Researcher: The target is a DUF3368 domain-containing protein, with this sequence: MESKAVIDIGPVIHLTEIKAITTLRIFNEIITPTEVSKELIRSNIIIPEFIKIISVNSGNKKLIEILANQYSLDMGEAEAIALAKQEKMEYLLTDDLDARIVAKKYSLKVHGTVGILIRAFREGIITKEETIKKLRELASESTLYITKTLIEQAVRAITNYKN

The starting binder is an antibody Fv: VH: QVQLVQSGAEVKKPGSSVKVSCKASGYAFTLGILHWVRQAPGQGLEWMGIIFAYQGETYYNQRFKGRVTITADESTSTAYMELSSLRSEDTAVYYCARQRQGKIHLEYWGQGTLVTVSS VL: DIVMTQTPLSLSVTPGQPASISCRSSQSLLLGLGYSLLHWYLQKPGQSPQLLIYKASNRASGVPDRFSGSGSGTDFTLKISRVEAEDVGVYYCMQDLRNSQTFGQGTKLEIK

Co-folded model of the target and the binder:
Amino acid sequence: MESKAVIDIGPVIHLTEIKAITTLRIFNEIITPTEVSKELIRSNIIIPEFIKIISVNSGNKKLIEILANQYSLDMGEAEAIALAKQEKMEYLLTDDLDARIVAKKYSLKVHGTVGILIRAFREGIITKEETIKKLRELASESTLYITKTLIEQAVRAITNYKN
Amino acid sequence: QVQLVQSGAEVKKPGSSVKVSCKASGYAFTLGILHWVRQAPGQGLEWMGIIFAYQGETYYNQRFKGRVTITADESTSTAYMELSSLRSEDTAVYYCARQRQGKIHLEYWGQGTLVTVSS
Amino acid sequence: DIVMTQTPLSLSVTPGQPASISCRSSQSLLLGLGYSLLHWYLQKPGQSPQLLIYKASNRASGVPDRFSGSGSGTDFTLKISRVEAEDVGVYYCMQDLRNSQTFGQGTKLEIK
């Protein structure tokens, strides 16, 4: 699969927490804006070598203001969406539901951490058993704020998956 | 800017119920995760429970389980907390607070709703 | 239930002097990457609470750098390097583990 993505802070943190950052290899290119990289550094997260840090051009500053002020997104989210438009990226990777809704209005495809794991399984990057284990680790080992019901629905979907 | 606007103050008799509303405005696309927290006069904050509004799933402080019902209506961007079998000890200011799903902290708080329970 | 214990419950501080508030959890709040799910809130007189520090040590947006949080696991500290008049209010720690939250009792900060 040849896909390009901009990544927000959430999936980087949560995939690192469950030791599954390599599942991001489902994307051929991953970039992140400078604001997200600053947040990762403040959180003492080492940014994977395959994630490139790209600045948002001054011509997109108005879009960032609209995203932050009118849509109530934080600066990392606003920069991620703006960067995706600037670099013509197909996907935004974020766990924030408001950011996902806004990204779809800007014609971006979206994945959260759960979606990344499921896609990595479907593309053969991780096995069914590994995927179920990682999904459960999101509930027990990560800071992702997620319901037990959603995790078990995802586990059930993976368990029942047929080629 | 996101704002949480709560319903007005209420005076209730012991044994009755109260339902407090919390409406999100200012381009909040989802209610997210809504917490309910109360504060009795001169006392500290007491967490009552949460709703994951998109999924409709709730988690309650065991102290209130059975008396508290938290609901949400995404179509009106409004959440509700109902407390039944009111006692004088339930006199408090009741706050809603929004956590964006995908974040780990309470970002926005409502103005509070005073509920007075007296005979 | 996870019990959160704050000390002291009340502080009276001369402007410009430091202040320190302790918070202890009955259970570890530590998760895999060494994050502790402990947050600090300030409730100024007549206002709703506002986030001050999240994950033990991260300042929320707009919070002055005279505020700092530290600690891990079960023991946490909020420090104000130089107290100002606008810092008056009640400070609460809150644990945020596994969709279940508990506040500490609160620490009232007053200016002498």
């Amino acid at each position: 699969m040849e896909s390009k993505a901009v990544i927000d802070i959430g999936p980087v943190i949560h995939l690192t927490e469950i030791k599954a950052i390599t599942t991001l290899r489902i994307f051929n290119e991953i970039i992140t804006p400078t604001e997200v990289s600053k947040e990762l550094i403040r959180s003492n997260i080492i940014i994977p070598e395959f994630i490139k840090i790209i600045s948002v051009n001054s011509g997109n500053k108005k879009l960032i203001e609209i995203l932050a002020n009118q849509y109530s997104l934080d600066m990392g989210e606003a920069e991620a969406i703006a960067l995706a438009k600037q670099e013509k990226m197909e996907y935004l990777l974020t766990d924030d539901l408001d950011a996902r809704i806004v990204a779809k209005k800007y014609s971006l495809k979206v994945h959260g951490t759960v979606g990344i794991l499921i896609r990595a399984f479907r593309e053969g990057i991780i096995t069914k058993e590994e995927t179920i284990k990682k999904l459960r680790e999101l509930a027990s080992e990560s800071t992702l704020y997620i319901t037990k019901t959603l995790i078990e629905q995802a586990v059930r979907a993976i368990t029942n998956y047929k080629n | 800017q996101v704002q949480l606007v709560q319903s007005g103050a209420e005076v209730k008799k012991p044994g009755s119920s109260v339902k407090v509303s919390c409406k999100a405005s200012g381009y909040a696309f989802t209610l997210g995760i809504l917490h309910w927290v109360r504060q009795a006069p001169g006392q500290g904050l007491e967490w009552m429970g949460i709703i994951f509004a998109y999924q409709g799933e709730t988690y309650y402080n065991q102290r209130f389980k059975g008396r508290v019902t938290i609901t949400a209506d995404e179509s009106t961007s409004t959440a509700y907390m109902e407390l039944s079998s009111l006692r004088s000890e339930d006199t408090a200011v009741y706050y809603c607070a929004r956590q964006r799903q995908g974040k780990i902290h309470l970002e926005y708080w409502g103005q509070g709703t005073l509920v007075t329970v007296s005979s | 239930d996870i019990v959160m214990t704050q000390t002291p419950l009340s502080l009276s501080v001369t402007p410009g002097q430091p202040a320190s508030i302790s918070c202890r959890s009955s259970q570890s709040l530590l998760l895999g990457l060494g994050y502790s799910l402990l947050h600090w809130y300030l409730q100024k007189p007549g206002q709703s609470p506002q986030l001050l520090i999240y994950k033990a040590s991260n300042r929320a947006s707009g919070v002055p750098d005279r505020f700092s949080g530290s600690g891990s696991g079960t023991d946490f500290t909020l420090k104000i390097s130089r107290v100002e008049a606008e810092d008056v209010g009640v400070y609460y720690c809150m644990q945020d583990l596994r969709n279940s939250q508990t506040f500490g009792q609160g620490t009232k900060l007053e200016i002498k």

What is the site like?

Modeller: It spans helices and loops, including an acidic patch around target Asp74, Glu77, Asp96 and Asp98, and a stretch from Ala139 to Leu150. HC and LC mark the binder's heavy and light chains, each numbered sequentially. Every structure and outcome here is a computational prediction, not an assay result.

Researcher: Call the best design so far the template. What is your verdict on HC Glu57 to Leu with HC Arg100 to Val: help, hindrance or neither?

Modeller: A large predicted hindrance. HC Glu57 hydrogen-bonds to target Thr149, and HC Arg100 forms salt bridges with target Glu77, Asp96 and Asp98. Hydrophobic side chains can do neither, but the variant cannot be placed reliably, and neither replacement can be singled out.

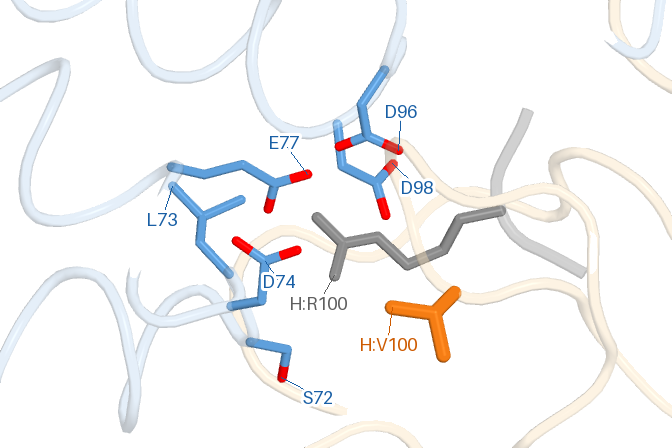
HC Arg100 to Val, overlaid on the template's pose near target Glu77, Asp96 and Asp98, with the old side chain gray, the new orange and the target's residues blue. Dashes in these pictures mark polar contacts in a single prediction; only those that persist from model to model count as bonds in the text.

Researcher: Suppose LC Arg98 to Gly is introduced. What happens to binding?

Modeller: Predicted binding decreases. This CDR-L3 arginine rests against target Ser140 and hydrogen-bonds to its backbone. Glycine only grazes target Tyr145, so the loss probably reflects the missing side chain.

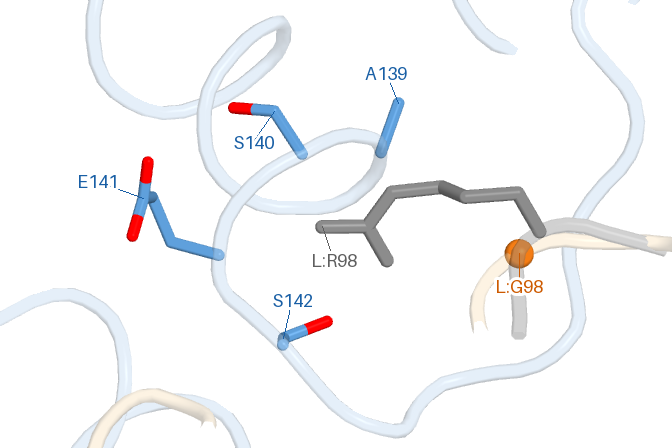
LC Arg98 to Gly beside target Ala139 through Ser142.

Researcher: Does HC Gly26 to Thr with HC Phe52 to Thr leave binding unchanged?

Modeller: No, modelled binding falls sharply, and no dependable pose emerges. HC Gly26 has no stable target contact, whereas HC Phe52, in CDR-H2, lies against target Tyr145, Ile146 and Thr147. Losing that ring is a plausible cause, though either replacement could contribute.

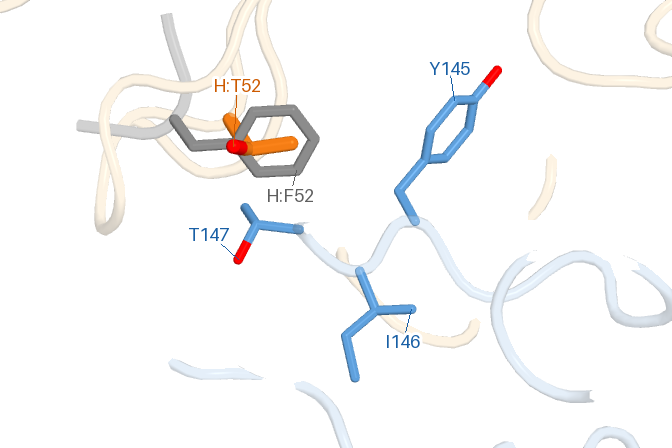
HC Phe52 to Thr beside target Tyr145, Ile146 and Thr147.

Researcher: Does HC Arg98 to Tyr enhance affinity over the template?

Modeller: No, predicted affinity is greatly diminished. This CDR-H3 arginine pairs with target Asp98, while neutral tyrosine finds no lasting partner. HC Thr30 also loses its hydrogen bonds to that aspartate, suggesting the salt bridge supports a small network.

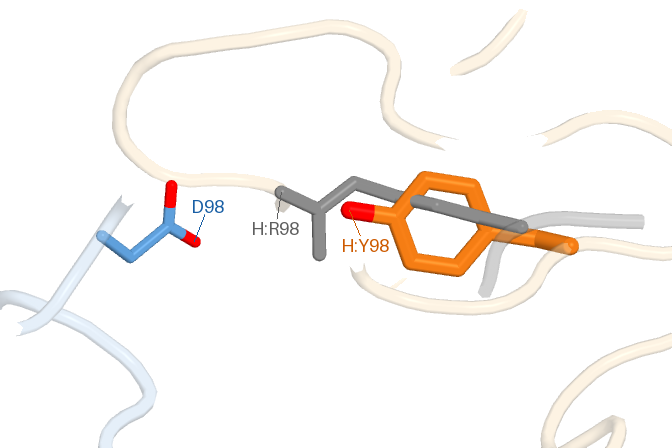
HC Arg98 to Tyr near target Asp98.

Researcher: How does HC Gly102 to Arg affect the thermodynamic favourability of binding?

Modeller: It is predicted to rise greatly. Glycine in CDR-H3 merely brushes target Asp95 and Asp96. Arginine forms salt bridges with target Asp8, Glu39 and Asp74, and its backbone hydrogen-bonds to Asp96. Reaching these carboxylates apparently outweighs a few lost neighbouring contacts. This becomes the template.

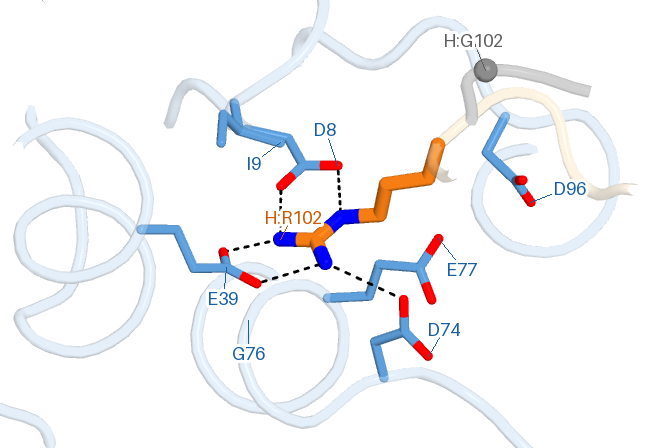
HC Gly102 to Arg among target Asp8, Glu39, Asp74 and Asp96, with the old binder overlaid on the new pose.

Researcher: Is the variant with HC Phe52 to Asp and LC Leu31 to Ile predicted to bind more strongly?

Modeller: No, it is predicted to bind far more weakly, with no trustworthy pose. Aspartate puts a charge where the ring meets target Tyr145 and Ile146, which may be costly. Isoleucine could also disturb the leucine's fit against target Glu141 and Thr143.

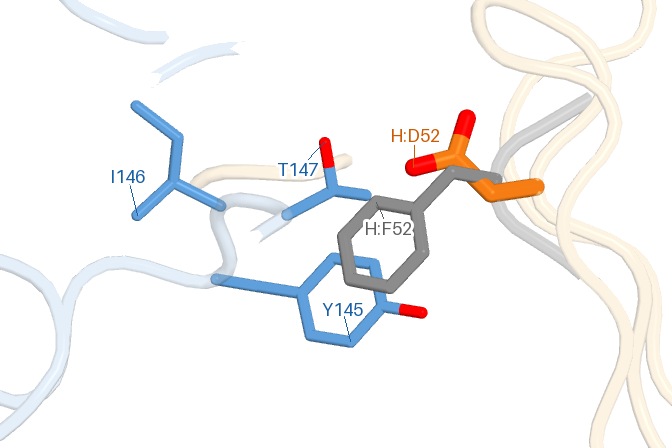
HC Phe52 to Asp beside target Tyr145, Ile146 and Thr147.

Researcher: Is LC Leu31 to Trp a help, a hindrance or neither?

Modeller: A predicted hindrance. In CDR-L1, tryptophan keeps the contacts with target Glu141 and Thr143, reaches Ser140 and hydrogen-bonds to the Ser142 backbone. However, HC Gln99 and HC Gln101 lose contacts, so its bulk may shift CDR-H3.

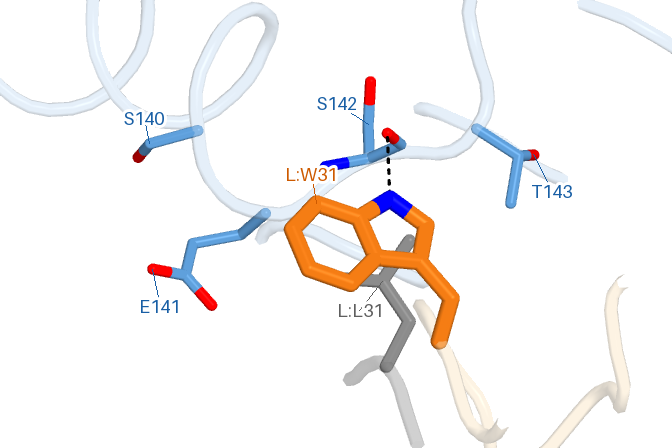
LC Leu31 to Trp beside target Ser140 through Thr143.

Researcher: What happens with HC Arg100 to Ser?

Modeller: Computed binding decreases. Arginine bridges to target Asp74, Glu77, Asp96 and Asp98, while serine scarcely reaches Asp96. The acidic patch seems to prefer a long, positive side chain.

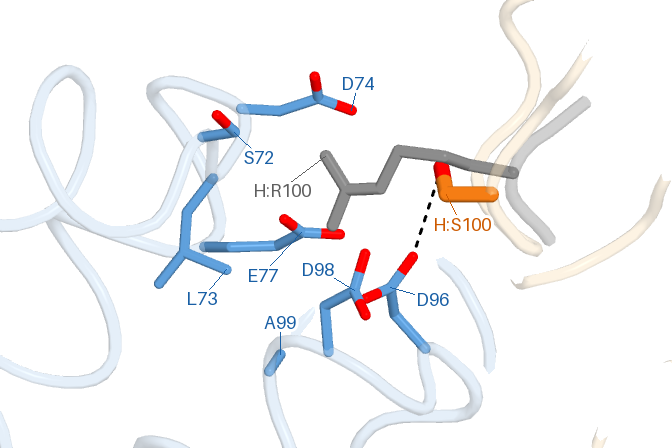
HC Arg100 to Ser near target Asp74, Glu77, Asp96 and Asp98.

Researcher: Does HC Arg102 to His with HC Lys103 to Arg leave binding unchanged?

Modeller: No, predicted binding drops steeply. Histidine sits against target Gly10, His14 and Asp96, without arginine's salt bridges. HC Arg103 preserves lysine's bridge to target Asp74, so the shorter, mostly neutral histidine is the likelier cause, though this round does not isolate it.

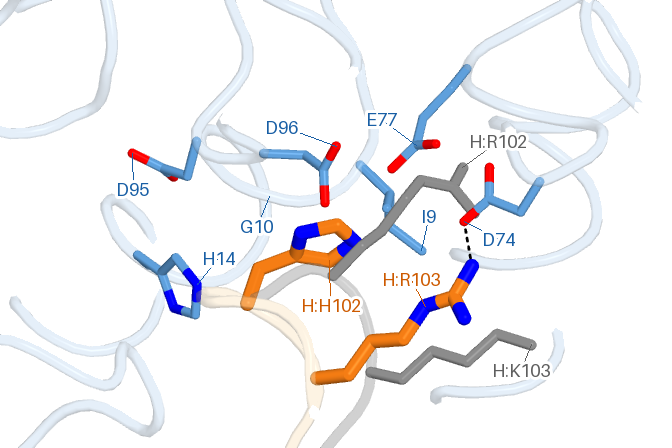
HC Arg102 to His and HC Lys103 to Arg near target Gly10, His14, Asp74 and Asp96.

Researcher: Does HC Arg100 to Ser with LC Tyr35 to Arg enhance affinity?

Modeller: No, expected affinity is much diminished. Serine again gives up the salt bridges. In CDR-L1, tyrosine's hydrogen bond to the target Ser43 backbone gives way to glancing contacts with Ile13, Glu17 and Ile45. Since serine alone costs less, the LC replacement probably adds harm.

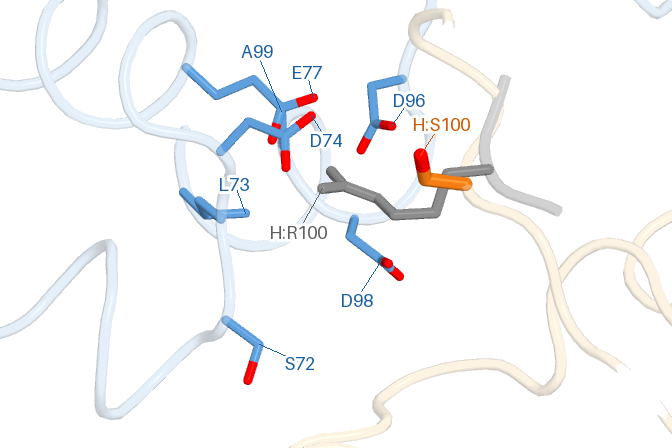
HC Arg100 to Ser facing target Asp74, Glu77, Asp96 and Asp98.

Researcher: How does HC Gln55 to Glu affect the favourability of binding?

Modeller: It is essentially unaffected in the prediction. Both side chains lean on target Thr147 from CDR-H2, a contact that seems indifferent to the added charge. The template stays.

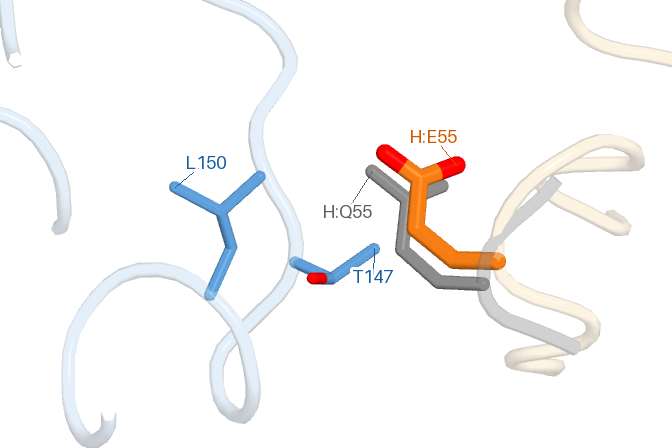
HC Gln55 to Glu near target Thr147 and Leu150.

Researcher: Is HC Gln55 to Asp with LC Leu33 to Ile predicted to strengthen binding?

Modeller: No, it appears comparable, and neither is kept. Aspartate gains a hydrogen bond to target Thr147 as HC Glu57 loses its own, perhaps an even trade. In CDR-L1, isoleucine touches target Glu17 and Ile45, where leucine touches Thr16 and Glu17.

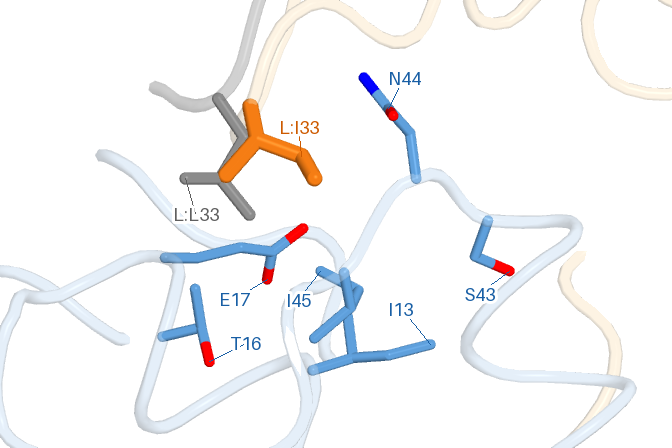
LC Leu33 to Ile near target Thr16, Glu17 and Ile45.

Researcher: Your verdict on HC Glu107 to Tyr with LC Arg98 to Asn?

Modeller: A major hindrance to predicted binding. Tyrosine removes a negative charge near target Asp74, but neither new residue holds a contact. Losing LC Arg98's hydrogen bonds to the backbone of target Ser140 and Ser142 may outweigh any relief of repulsion.

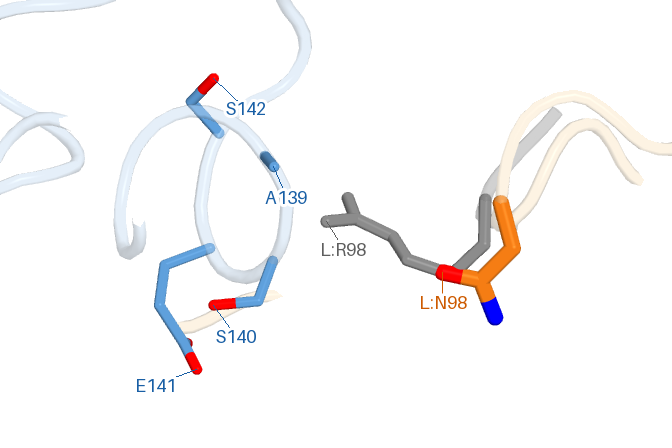
LC Arg98 to Asn beside target Ala139 through Ser142.

Researcher: What happens on introducing HC Phe52 to Tyr with LC Leu33 to Ile?

Modeller: Predicted binding increases, and both enter the template. Tyrosine keeps the ring against target Tyr145, Ile146 and Thr147, and isoleucine keeps leucine's contacts with target Thr16 and Glu17. These unchanged contacts do not explain the gain, and neither replacement can be credited alone.

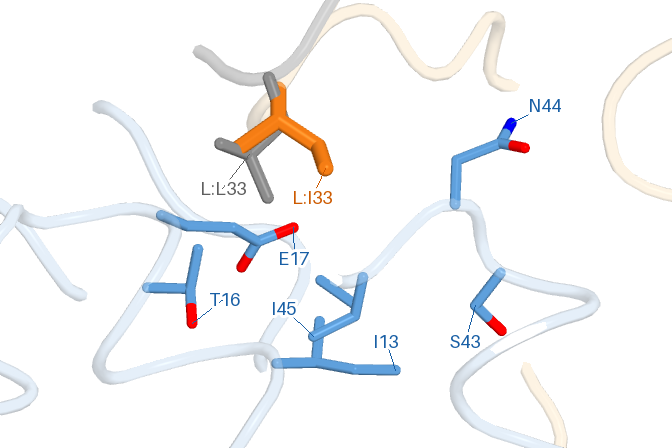
LC Leu33 to Ile beside target Thr16 and Glu17.

Researcher: Does LC Arg98 to Asn by itself leave binding unchanged?

Modeller: No, computed binding goes far down. The hydrogen bond to the target Ser140 backbone disappears, presumably because asparagine is too short, and HC Gln99 and LC Tyr35 lose hydrogen bonds too. This replacement could therefore account for the earlier paired loss.

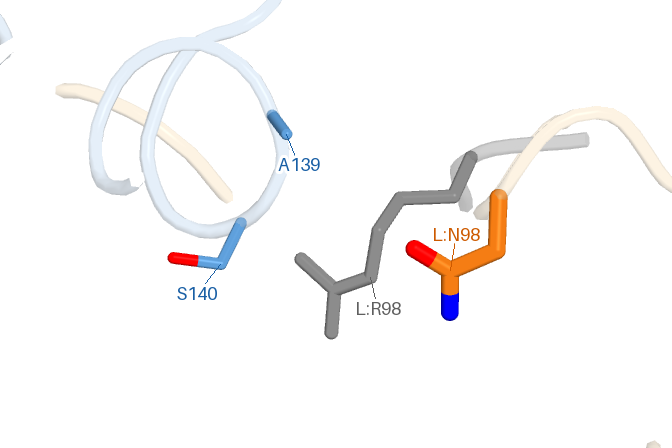
LC Arg98 to Asn near target Ala139 and Ser140.

Researcher: Does LC Leu31 to Trp with LC Gly34 to Ser enhance affinity over the template?

Modeller: No, modelled affinity is diminished. Tryptophan again adds a hydrogen bond to the target Ser142 backbone, and serine skims target Asn44 where glycine has no regular partner. HC Gln99 and HC Gln101 again lose contacts, consistent with bulk unsettling CDR-H3.

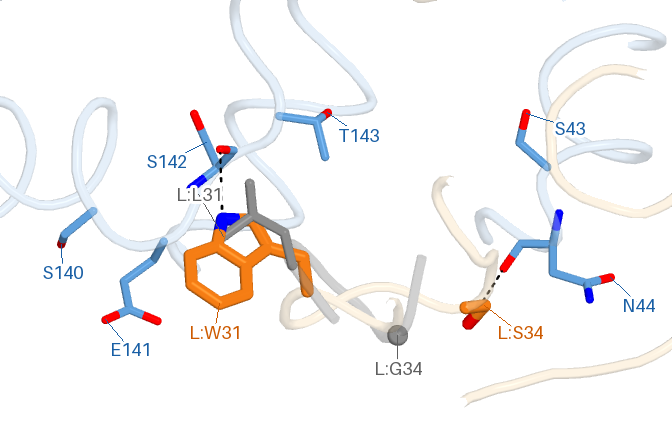
LC Leu31 to Trp and LC Gly34 to Ser near target Asn44, Glu141, Ser142 and Thr143.

Researcher: Which design is best overall?

Modeller: The one carrying HC Gly102 to Arg, HC Phe52 to Tyr and LC Leu33 to Ile. It has a confidently modelled interface and is predicted to bind far better than the start: VH: QVQLVQSGAEVKKPGSSVKVSCKASGYAFTLGILHWVRQAPGQGLEWMGIIYAYQGETYYNQRFKGRVTITADESTSTAYMELSSLRSEDTAVYYCARQRQRKIHLEYWGQGTLVTVSS VL: DIVMTQTPLSLSVTPGQPASISCRSSQSLLLGIGYSLLHWYLQKPGQSPQLLIYKASNRASGVPDRFSGSGSGTDFTLKISRVEAEDVGVYYCMQDLRNSQTFGQGTKLEIK

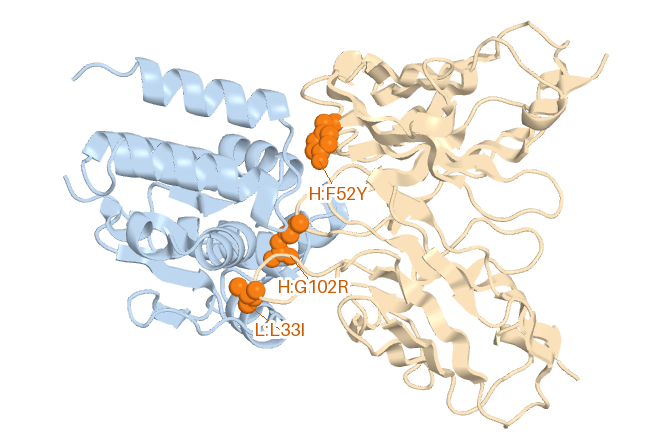
The whole final complex, with the target pale blue, the binder pale orange and the replaced side chains as orange spheres.

Researcher: What does this target want from a binder?

Modeller: The predictions favour long, positive CDR-H3 side chains facing its acids: HC Arg102 toward target Asp8, Glu39 and Asp74, HC Arg100 across the acidic patch, and HC Arg98 at target Asp98. They also favour LC Arg98 reaching the target Ser140 backbone, and leucine over tryptophan at LC position 31.

Paired replacements suggest, less firmly, an aromatic ring at HC position 52 against target Tyr145 through Thr147, and keeping LC Tyr35. HC position 55 tolerates an acid, and LC position 33 accepts leucine or isoleucine. The predictions argue against shortening or neutralising those arginines, and against bulk that gains a local hydrogen bond while contacts elsewhere slip.